# Editing a minibinder against a Bacteroidota/Chlorobiota toxin

The target is a toxin from the Bacteroidota/Chlorobiota group, or possibly one domain of it.

Target sequence: MKLKFEISELALEDLDNIWEYTVEQWSNEQANKYYNEIFSVIGKICENFDIGKPIDDVKKGHRRTNVKSHMIIYKVKGTTVYIDRILHQKMDIEKHLDE

Starting binder sequence: MDLSYEALKELAETMTSRELLELIRDDEETLLSQGAESEREFDRRVEEAAAAGDRSAVRRATRLFIVFRVALHQLERAQ

In silico complex, binder last:
């Protein structure tokens, strides 16, 4: 059974920042490609949430999976995947422990 | 509802991105019928703002573009 997904306000802001940066550094075409890759991975998470690695030592109940230079931070509750953040791999995930 | 860039831009001034997302995706019929055209319009607006070097316009257009595309993805999964 495929899960549906929800996306947090912060993750929407993360997407905005990724898009804006990619357009400025490369092109609108590259931003579209990267966006499609991110959502392809979200789809895979919805098909099998276990593809992400547990990160309980950082934030209980959460998992992470990579897409290019970013990581998707999510949790599963019931039949829904909750996308919490989409962070660059070099960012310190601990700065969001209280959110 | 009207999914044109100008209509959504005005609504976005008073809503969070999550609130706007929920509003858009609840109108499934309009999203299915207008979605592709609106997506192309928003893409153009981001590109034009970036070419003009107008960072605030880029942020406004990008926010709408992303919200709209997420709504489409959520609708597709509900089908």

Every structure here is computed, and every verdict on binding comes from a prediction of the interface, not a measurement.

## The end of helix 4 and the start of helix 2

The first variant combines p.His73Leu, p.Gln74Val and p.Arg77Val. In the starting design, our reference, all three binder residues touch the target's Phe5. His73 also meets Tyr35 and Phe39, Arg77 reaches Cys46, and Gln74 and Arg77 hydrogen-bond to the backbone of Phe5 and Leu3, respectively. Predicted affinity is far lower, and the binder cannot be placed reliably. Valines cannot make those side-chain bonds, which may matter, though the edits are not separable.

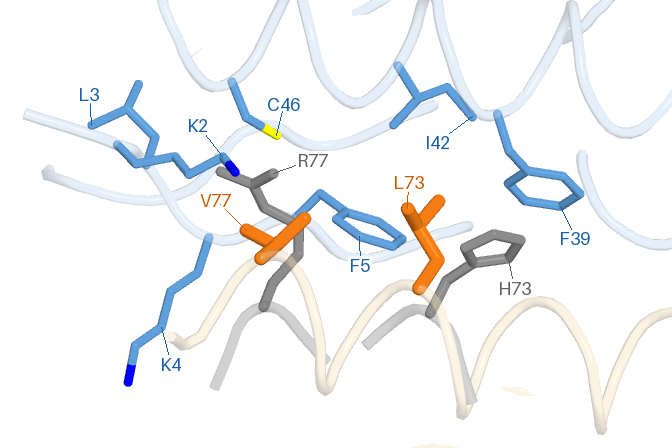
Binder edits p.Arg77Val and p.His73Leu near Phe5, Phe39 and Cys46, with old side chains gray, new ones orange and target residues blue. Here and below, any dashes link polar atoms that lie close in one sampled model; the discussion ignores those that don't recur across predictions.

In helix 2, p.Ser17Asp replaces a serine that lies against the target's Leu12 and bonds through its backbone to Glu9. The result is a much lower predicted affinity. Both contacts survive, but the new carboxylate sits close to that of Glu9, so repulsion is the likely cost.

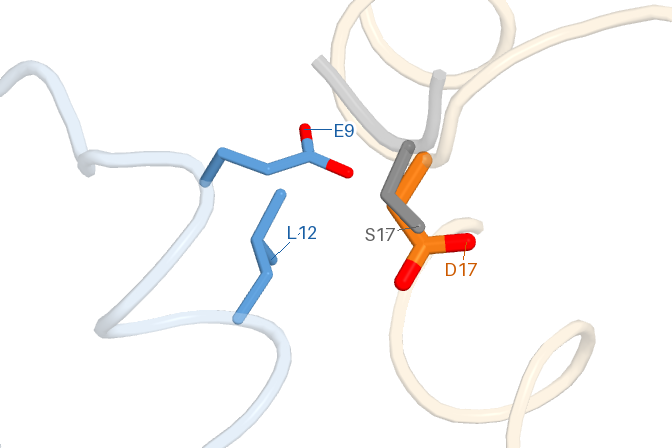
Binder edit p.Ser17Asp beside the target's Glu9 and Leu12.

## Helix 4 and its flanks

Next come p.Glu47Leu, p.Arg69Asp and p.Arg77Asn. Glu47 touches the target's Asn28, Arg69 rests on Tyr35 and hydrogen-bonds to Asn32 and Asn36, and Arg77 spans Leu3, Phe5 and Cys46. Predicted affinity is again far lower. No dependable pose emerges, so I can only suspect the loss of the arginines' reach.

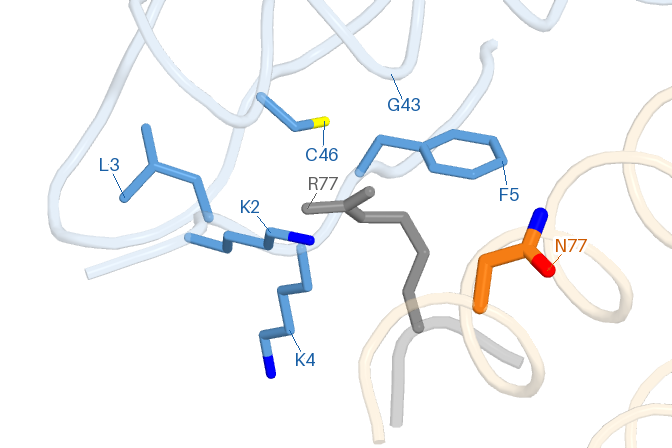
Binder edit p.Arg77Asn near the target's Leu3, Phe5 and Cys46, with the variant overlaid on the reference pose.

The edit p.Ile66Asp puts a charge where isoleucine nestles among the target's Leu15, Trp19 and Tyr35. Predicted affinity is essentially unchanged, and the reference stays. Asp66 keeps Leu15, gives up Trp19 and hydrogen-bonds to the backbone of Asp16, while its own backbone bonds to Tyr35. These bonds may offset the lost packing and the closeness of Asp16's charge.

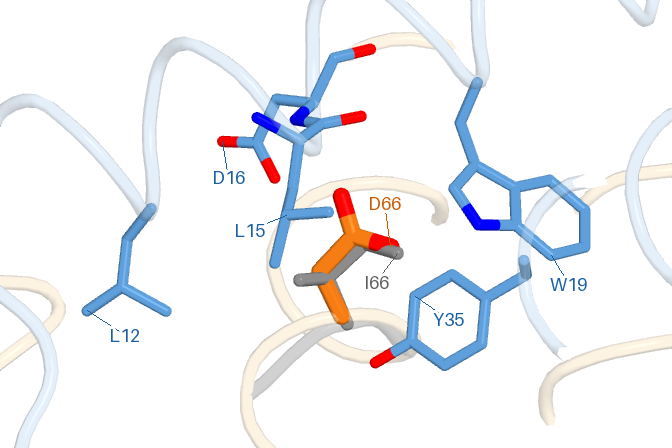
Binder edit p.Ile66Asp among the target's Leu15, Asp16, Trp19 and Tyr35.

Another variant joins p.Ser17Glu, p.Arg59Leu and p.Phe65Arg. Ser17 contacts the target's Glu9 and Leu12, Arg59 forms a salt bridge with Glu20, and Phe65 leans on Trp19. Together they give a far lower predicted affinity. Arg65 still touches Trp19, but Leu59 only rests against Glu20, Glu17 ends up near the like-charged Asp16, and binder contacts with Glu9 and Asn28 disappear. Poorer charge matching is plausible, without any one edit being proven responsible.

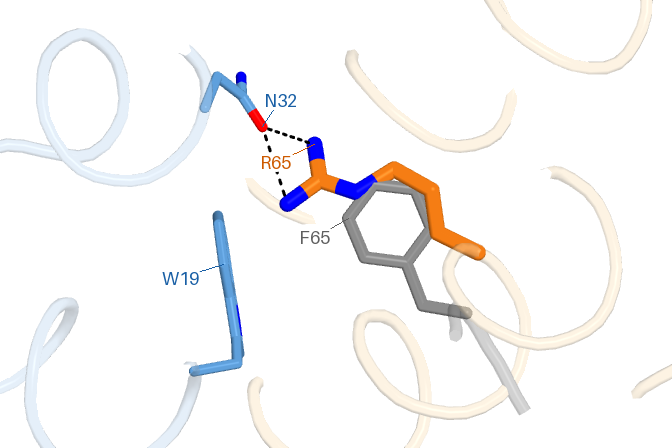
Binder edit p.Phe65Arg with the target's Trp19 and Asn32.

With p.Arg69Thr, p.His73Trp and p.Arg77Tyr, the edits fall on the residues that bond to the target's Asn32 and Asn36, cover its aromatic patch (Phe5, Tyr35, Phe39) and bond to Leu3. Predicted affinity is lower. Trp73 keeps the aromatic partners, and Tyr77 spreads across Lys2, Phe5, Phe39 and Gly43, bonding to the glycine's backbone. Thr69 retains only Tyr35, however, and the binder's Val70 leaves Phe39. The added rings apparently do not make up for these losses.

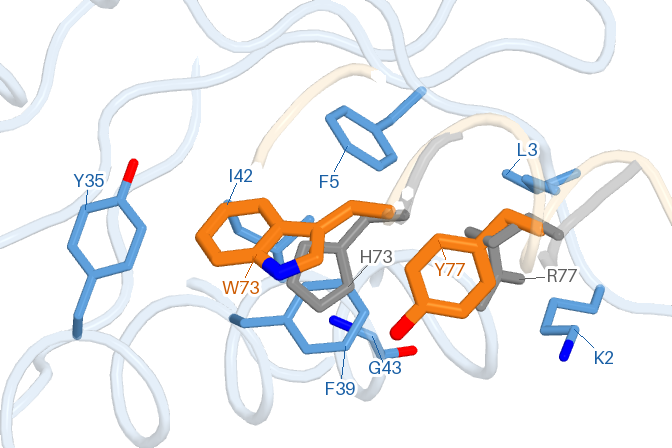
Binder edits p.Arg77Tyr and p.His73Trp near the target's Phe5, Tyr35, Phe39 and Gly43.

The edit p.Ile66Met looks conservative, keeping a hydrophobe against the target's Leu15, Trp19 and Tyr35. Predicted affinity comes out much lower. Met66 trades Trp19 for Leu12, the binder's Ser17 and Arg18 lose their backbone bonds to Glu9, and Val70 leaves Phe5. Since the short aspartate is tolerated, I suspect that methionine's length shifts how the binder sits.

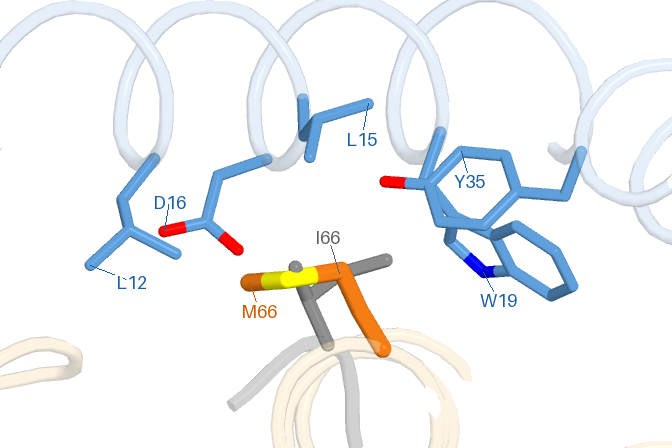
Binder edit p.Ile66Met among the target's Leu12, Leu15, Trp19 and Tyr35.

On its own, p.Arg69Tyr replaces the arginine that lies along the target's Tyr35 and bonds to Asn32 and Asn36. Predicted affinity is far lower, with no trustworthy pose to inspect. A rigid ring probably cannot reproduce the combination of a flexible stem and a hydrogen-bond-donating tip.

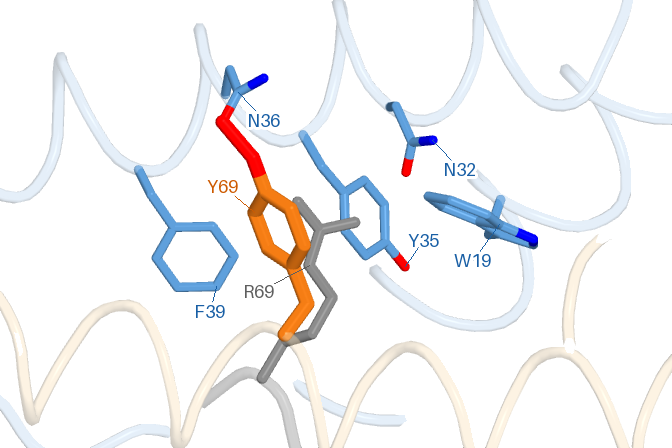
Binder edit p.Arg69Tyr near the target's Asn32, Tyr35 and Asn36.

## The rim at Val23

Ala50, in the binder's helix 3, only grazes the target's Val23, and p.Ala50Ile enlarges it. Predicted affinity holds about level. Ile50 does settle against Val23, while the binder's Ile66 exchanges Tyr35 for Asp16. Extra hydrophobic contact here seems to be worth little.

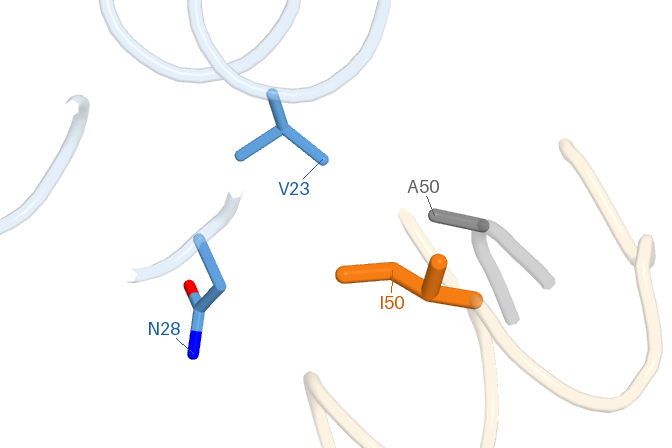
Binder edit p.Ala50Ile with the target's Val23 and Asn28.

Going the other way, p.Ala50Gly removes the methyl group beside Val23. There is no real change in predicted affinity. Gly50 has no lasting partner and the binder's Asp43 loses its bond to the target's Asn28, suggesting that neither the methyl nor that bond contributes much.

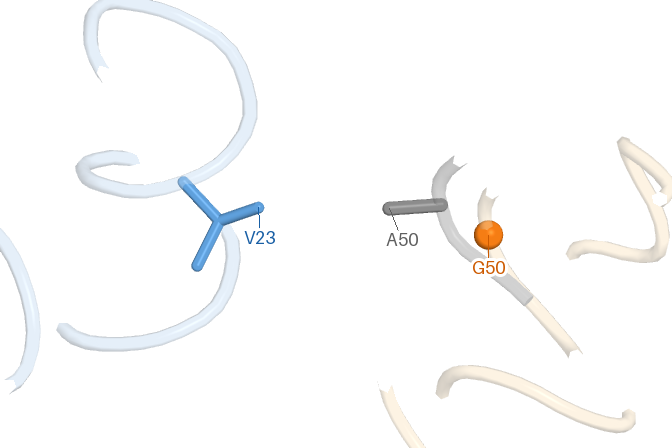
Binder edit p.Ala50Gly opposite the target's Val23.

With p.Ala50Arg, the same alanine at the edge of Val23 becomes long and positive. Predicted affinity is higher, and this variant becomes the reference. Arg50 lies against Val23 and the binder's Ile66 gains Asp16, but both also happen with isoleucine. The likelier explanation is attraction to the target's nearby Glu20 and Glu24, although Arg50 shows no salt bridge.

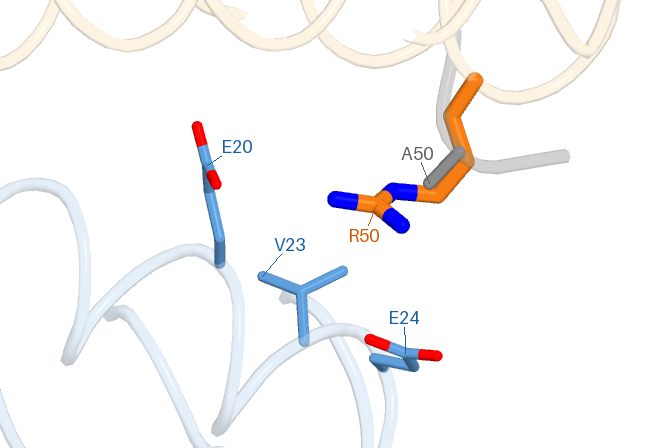
Binder edit p.Ala50Arg near the target's Glu20, Val23 and Glu24.

## The central patch and the acidic edges

Now p.Ile66Met is tried in the Arg50 background, where Ile66 touches the target's Leu15, Asp16, Trp19 and Tyr35. Once more, predicted affinity is far lower. Met66 keeps much the same neighbours, yet the binder's Ser17 and Arg18 again let go of Glu9. That repeated loss supports the idea that a longer side chain here unseats helix 2.

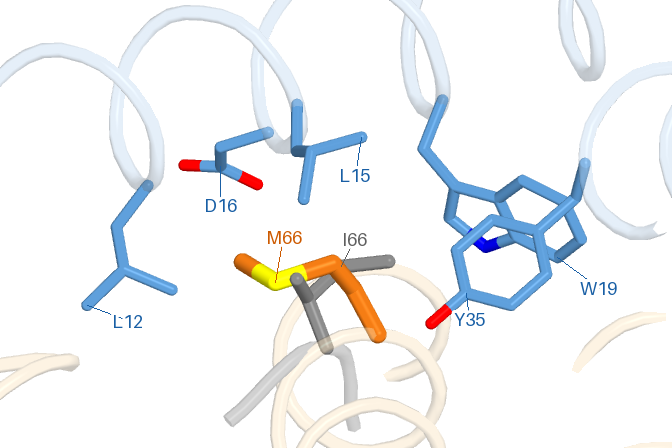
Binder edit p.Ile66Met with the target's Leu15, Asp16, Trp19 and Tyr35.

The following variant carries p.Arg25Lys, p.Arg50His and p.Gln74Asp. Arg25 is salt-bridged to the target's Glu6, Arg50 rests on Val23, and Gln74 both touches Phe5 and bonds to its backbone. This set has lower predicted affinity than the reference. His50 keeps Val23, but Lys25 finds no regular partner and Asp74 hardly reaches Phe5. Shorter reach and reduced positive charge could both contribute.

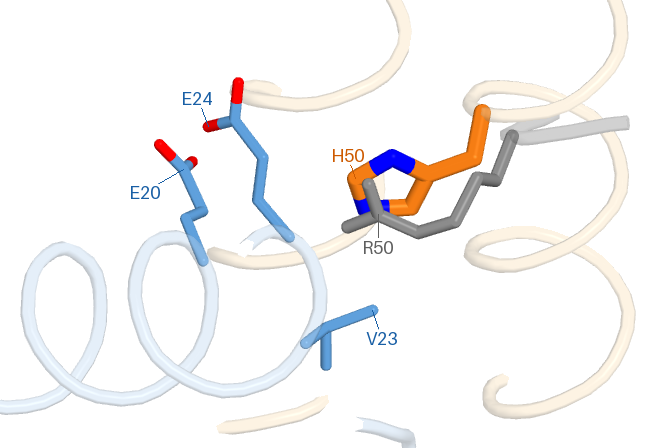
Binder edit p.Arg50His near the target's Glu20, Val23 and Glu24.

The single edit p.Arg50Asp reverses the charge of the residue lying on the target's Val23. It leaves predicted affinity lower. Asp50 scarcely meets Val23, and the binder's Thr62 loses the target's Asp16 and Glu20. With isoleucine and glycine both behaving like alanine, charge seems a better explanation than size at this position.

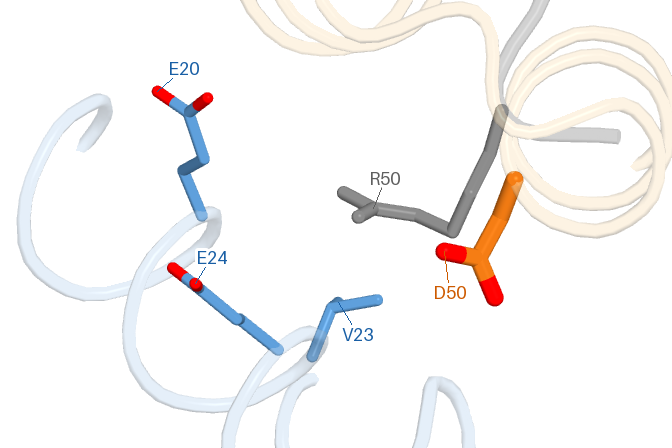
Binder edit p.Arg50Asp facing the target's Glu20, Val23 and Glu24.

Then p.Thr16Val, p.Glu47Ala and p.Val70Lys arrive together. Thr16, in a loop, brushes the target's Glu9, Glu47 hydrogen-bonds to Asn28, and Val70 sits among Phe5, Leu12 and Phe39. Predicted affinity is much lower, and the binder docks differently. Val16 now meets Trp19 and Tyr35, Ala47 has no consistent contact, and Lys70 touches Phe5 while pairing with Glu6. A charge in valine's hydrophobic site may disfavor the original pose, but this variant does not isolate it.

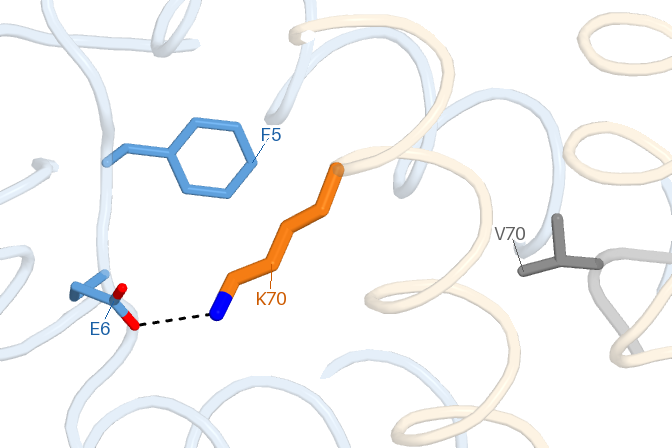
Binder edit p.Val70Lys by the target's Phe5 and Glu6, with the reference binder overlaid on the variant's pose.

The edits p.Arg25Leu, p.Arg63Val and p.Gln74Met replace the salt-bridge partner of the target's Glu6, an arginine just skimming Asp16, and the glutamine bonded to Phe5's backbone. A far lower predicted affinity follows. Leu25 loses touch with the target, Val63 stays marginal, and Met74 contacts Phe5 and Glu6 without a hydrogen bond. This target strand seems to prefer polar partners, although these binder positions are never tested singly.

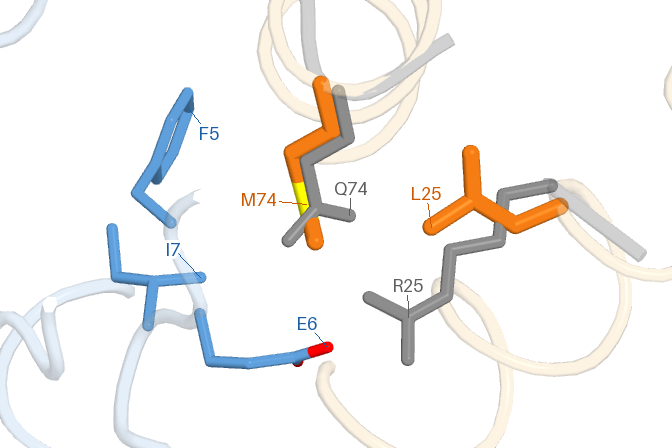
Binder edits p.Gln74Met and p.Arg25Leu along the target's Phe5, Glu6 and Ile7.

## The asparagines and the aromatic surface

In helix 3, p.Asp43Glu lengthens a side chain that, in the current reference, only just meets the target's Asn28. Predicted affinity is higher, so Glu43 joins Arg50 in the reference. The glutamate hydrogen-bonds to the target's Asn32. Its charge is the same as before, so the extra methylene's reach is the likely benefit.

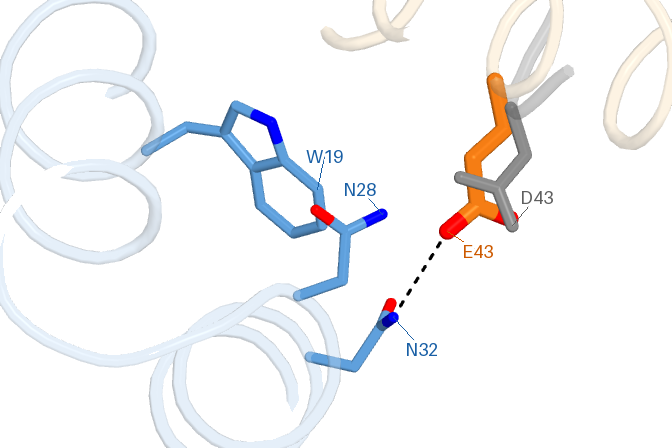
Binder edit p.Asp43Glu near the target's Trp19, Asn28 and Asn32.

A further variant groups p.Arg18Lys, p.Arg63Phe and p.Phe65Tyr. Arg18 bonds to the backbone of the target's Ile7, lies along Ser8 and Glu9, and holds Glu9 through its own backbone. Arg63 is at the fringe of Asp16, and Phe65 rests on Trp19. Predicted affinity is far lower, and the docking is too uncertain to read. Lysine may be a poor substitute for so well-connected an arginine, but either new ring could also be responsible.

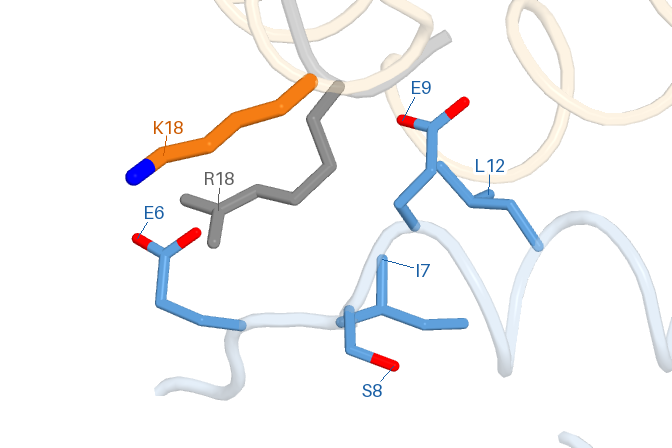
Binder edit p.Arg18Lys near the target's Ile7, Ser8 and Glu9, with the variant superposed on the reference pose.

The combination p.Glu47Gln, p.His73Gln and p.Arg77Met alters the residues that bond to the target's Asn28, cover Phe5, Tyr35 and Phe39, and span Leu3, Phe5 and Cys46. Predicted affinity is higher, and all three edits are kept. Gln47 both bonds to and rests against Asn28, Gln73 retains Phe5 and Phe39, and Met77 retains Phe5 and Cys46 without the Leu3 bond. The binder's Arg18 also gains a salt bridge with Glu6. Removing an acid near an acidic surface may help, as may a long apolar chain beside Phe5, but the credit is shared.

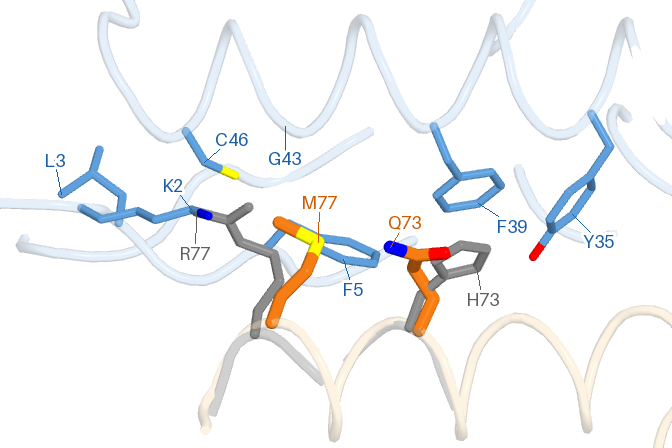
Binder edits p.Arg77Met and p.His73Gln near the target's Phe5, Tyr35, Phe39 and Cys46.

## What the target wants from a binder

That last variant is the best overall, carrying p.Asp43Glu, p.Glu47Gln, p.Ala50Arg, p.His73Gln and p.Arg77Met. Its interface is modelled with confidence, and its predicted affinity is far higher than the starting design's.

Final binder sequence: MDLSYEALKELAETMTSRELLELIRDDEETLLSQGAESEREFERRVQEARAAGDRSAVRRATRLFIVFRVALQQLEMAQ

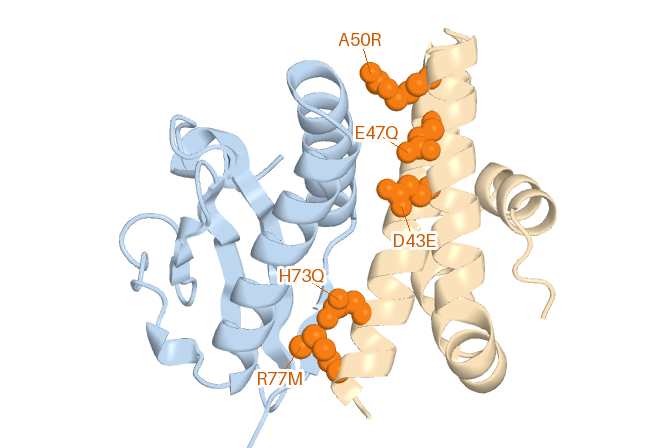
The final complex, with the target pale blue, the binder pale orange and side chains that differ from the start as orange spheres.

The predictions favor a helix 4 that fits closely over the target's hydrophobic surface, with Thr62, Phe65 and Ile66 at Trp19, and Val70, Gln73 and Met77 around Phe5. Position 66 does well with a compact side chain, even aspartate, and poorly with methionine. Arg69 is worth keeping for Tyr35 and Asn32. Gln74 probably is too, for the backbone of Phe5, though it changes only alongside other edits.

Around this core, the predictions favor polar groups with enough reach: the binder's Glu43 and Gln47 at the target's Asn28 and Asn32, Arg18 and Arg25 at Glu6, and Arg50 near Glu20 and Glu24. They disfavor acids at binder positions 17 and 50, where the target is already negative, and a tyrosine at 69. Swapping polar anchors for hydrophobic residues also fares badly in the combinations tried, with Met77 in the final design the exception.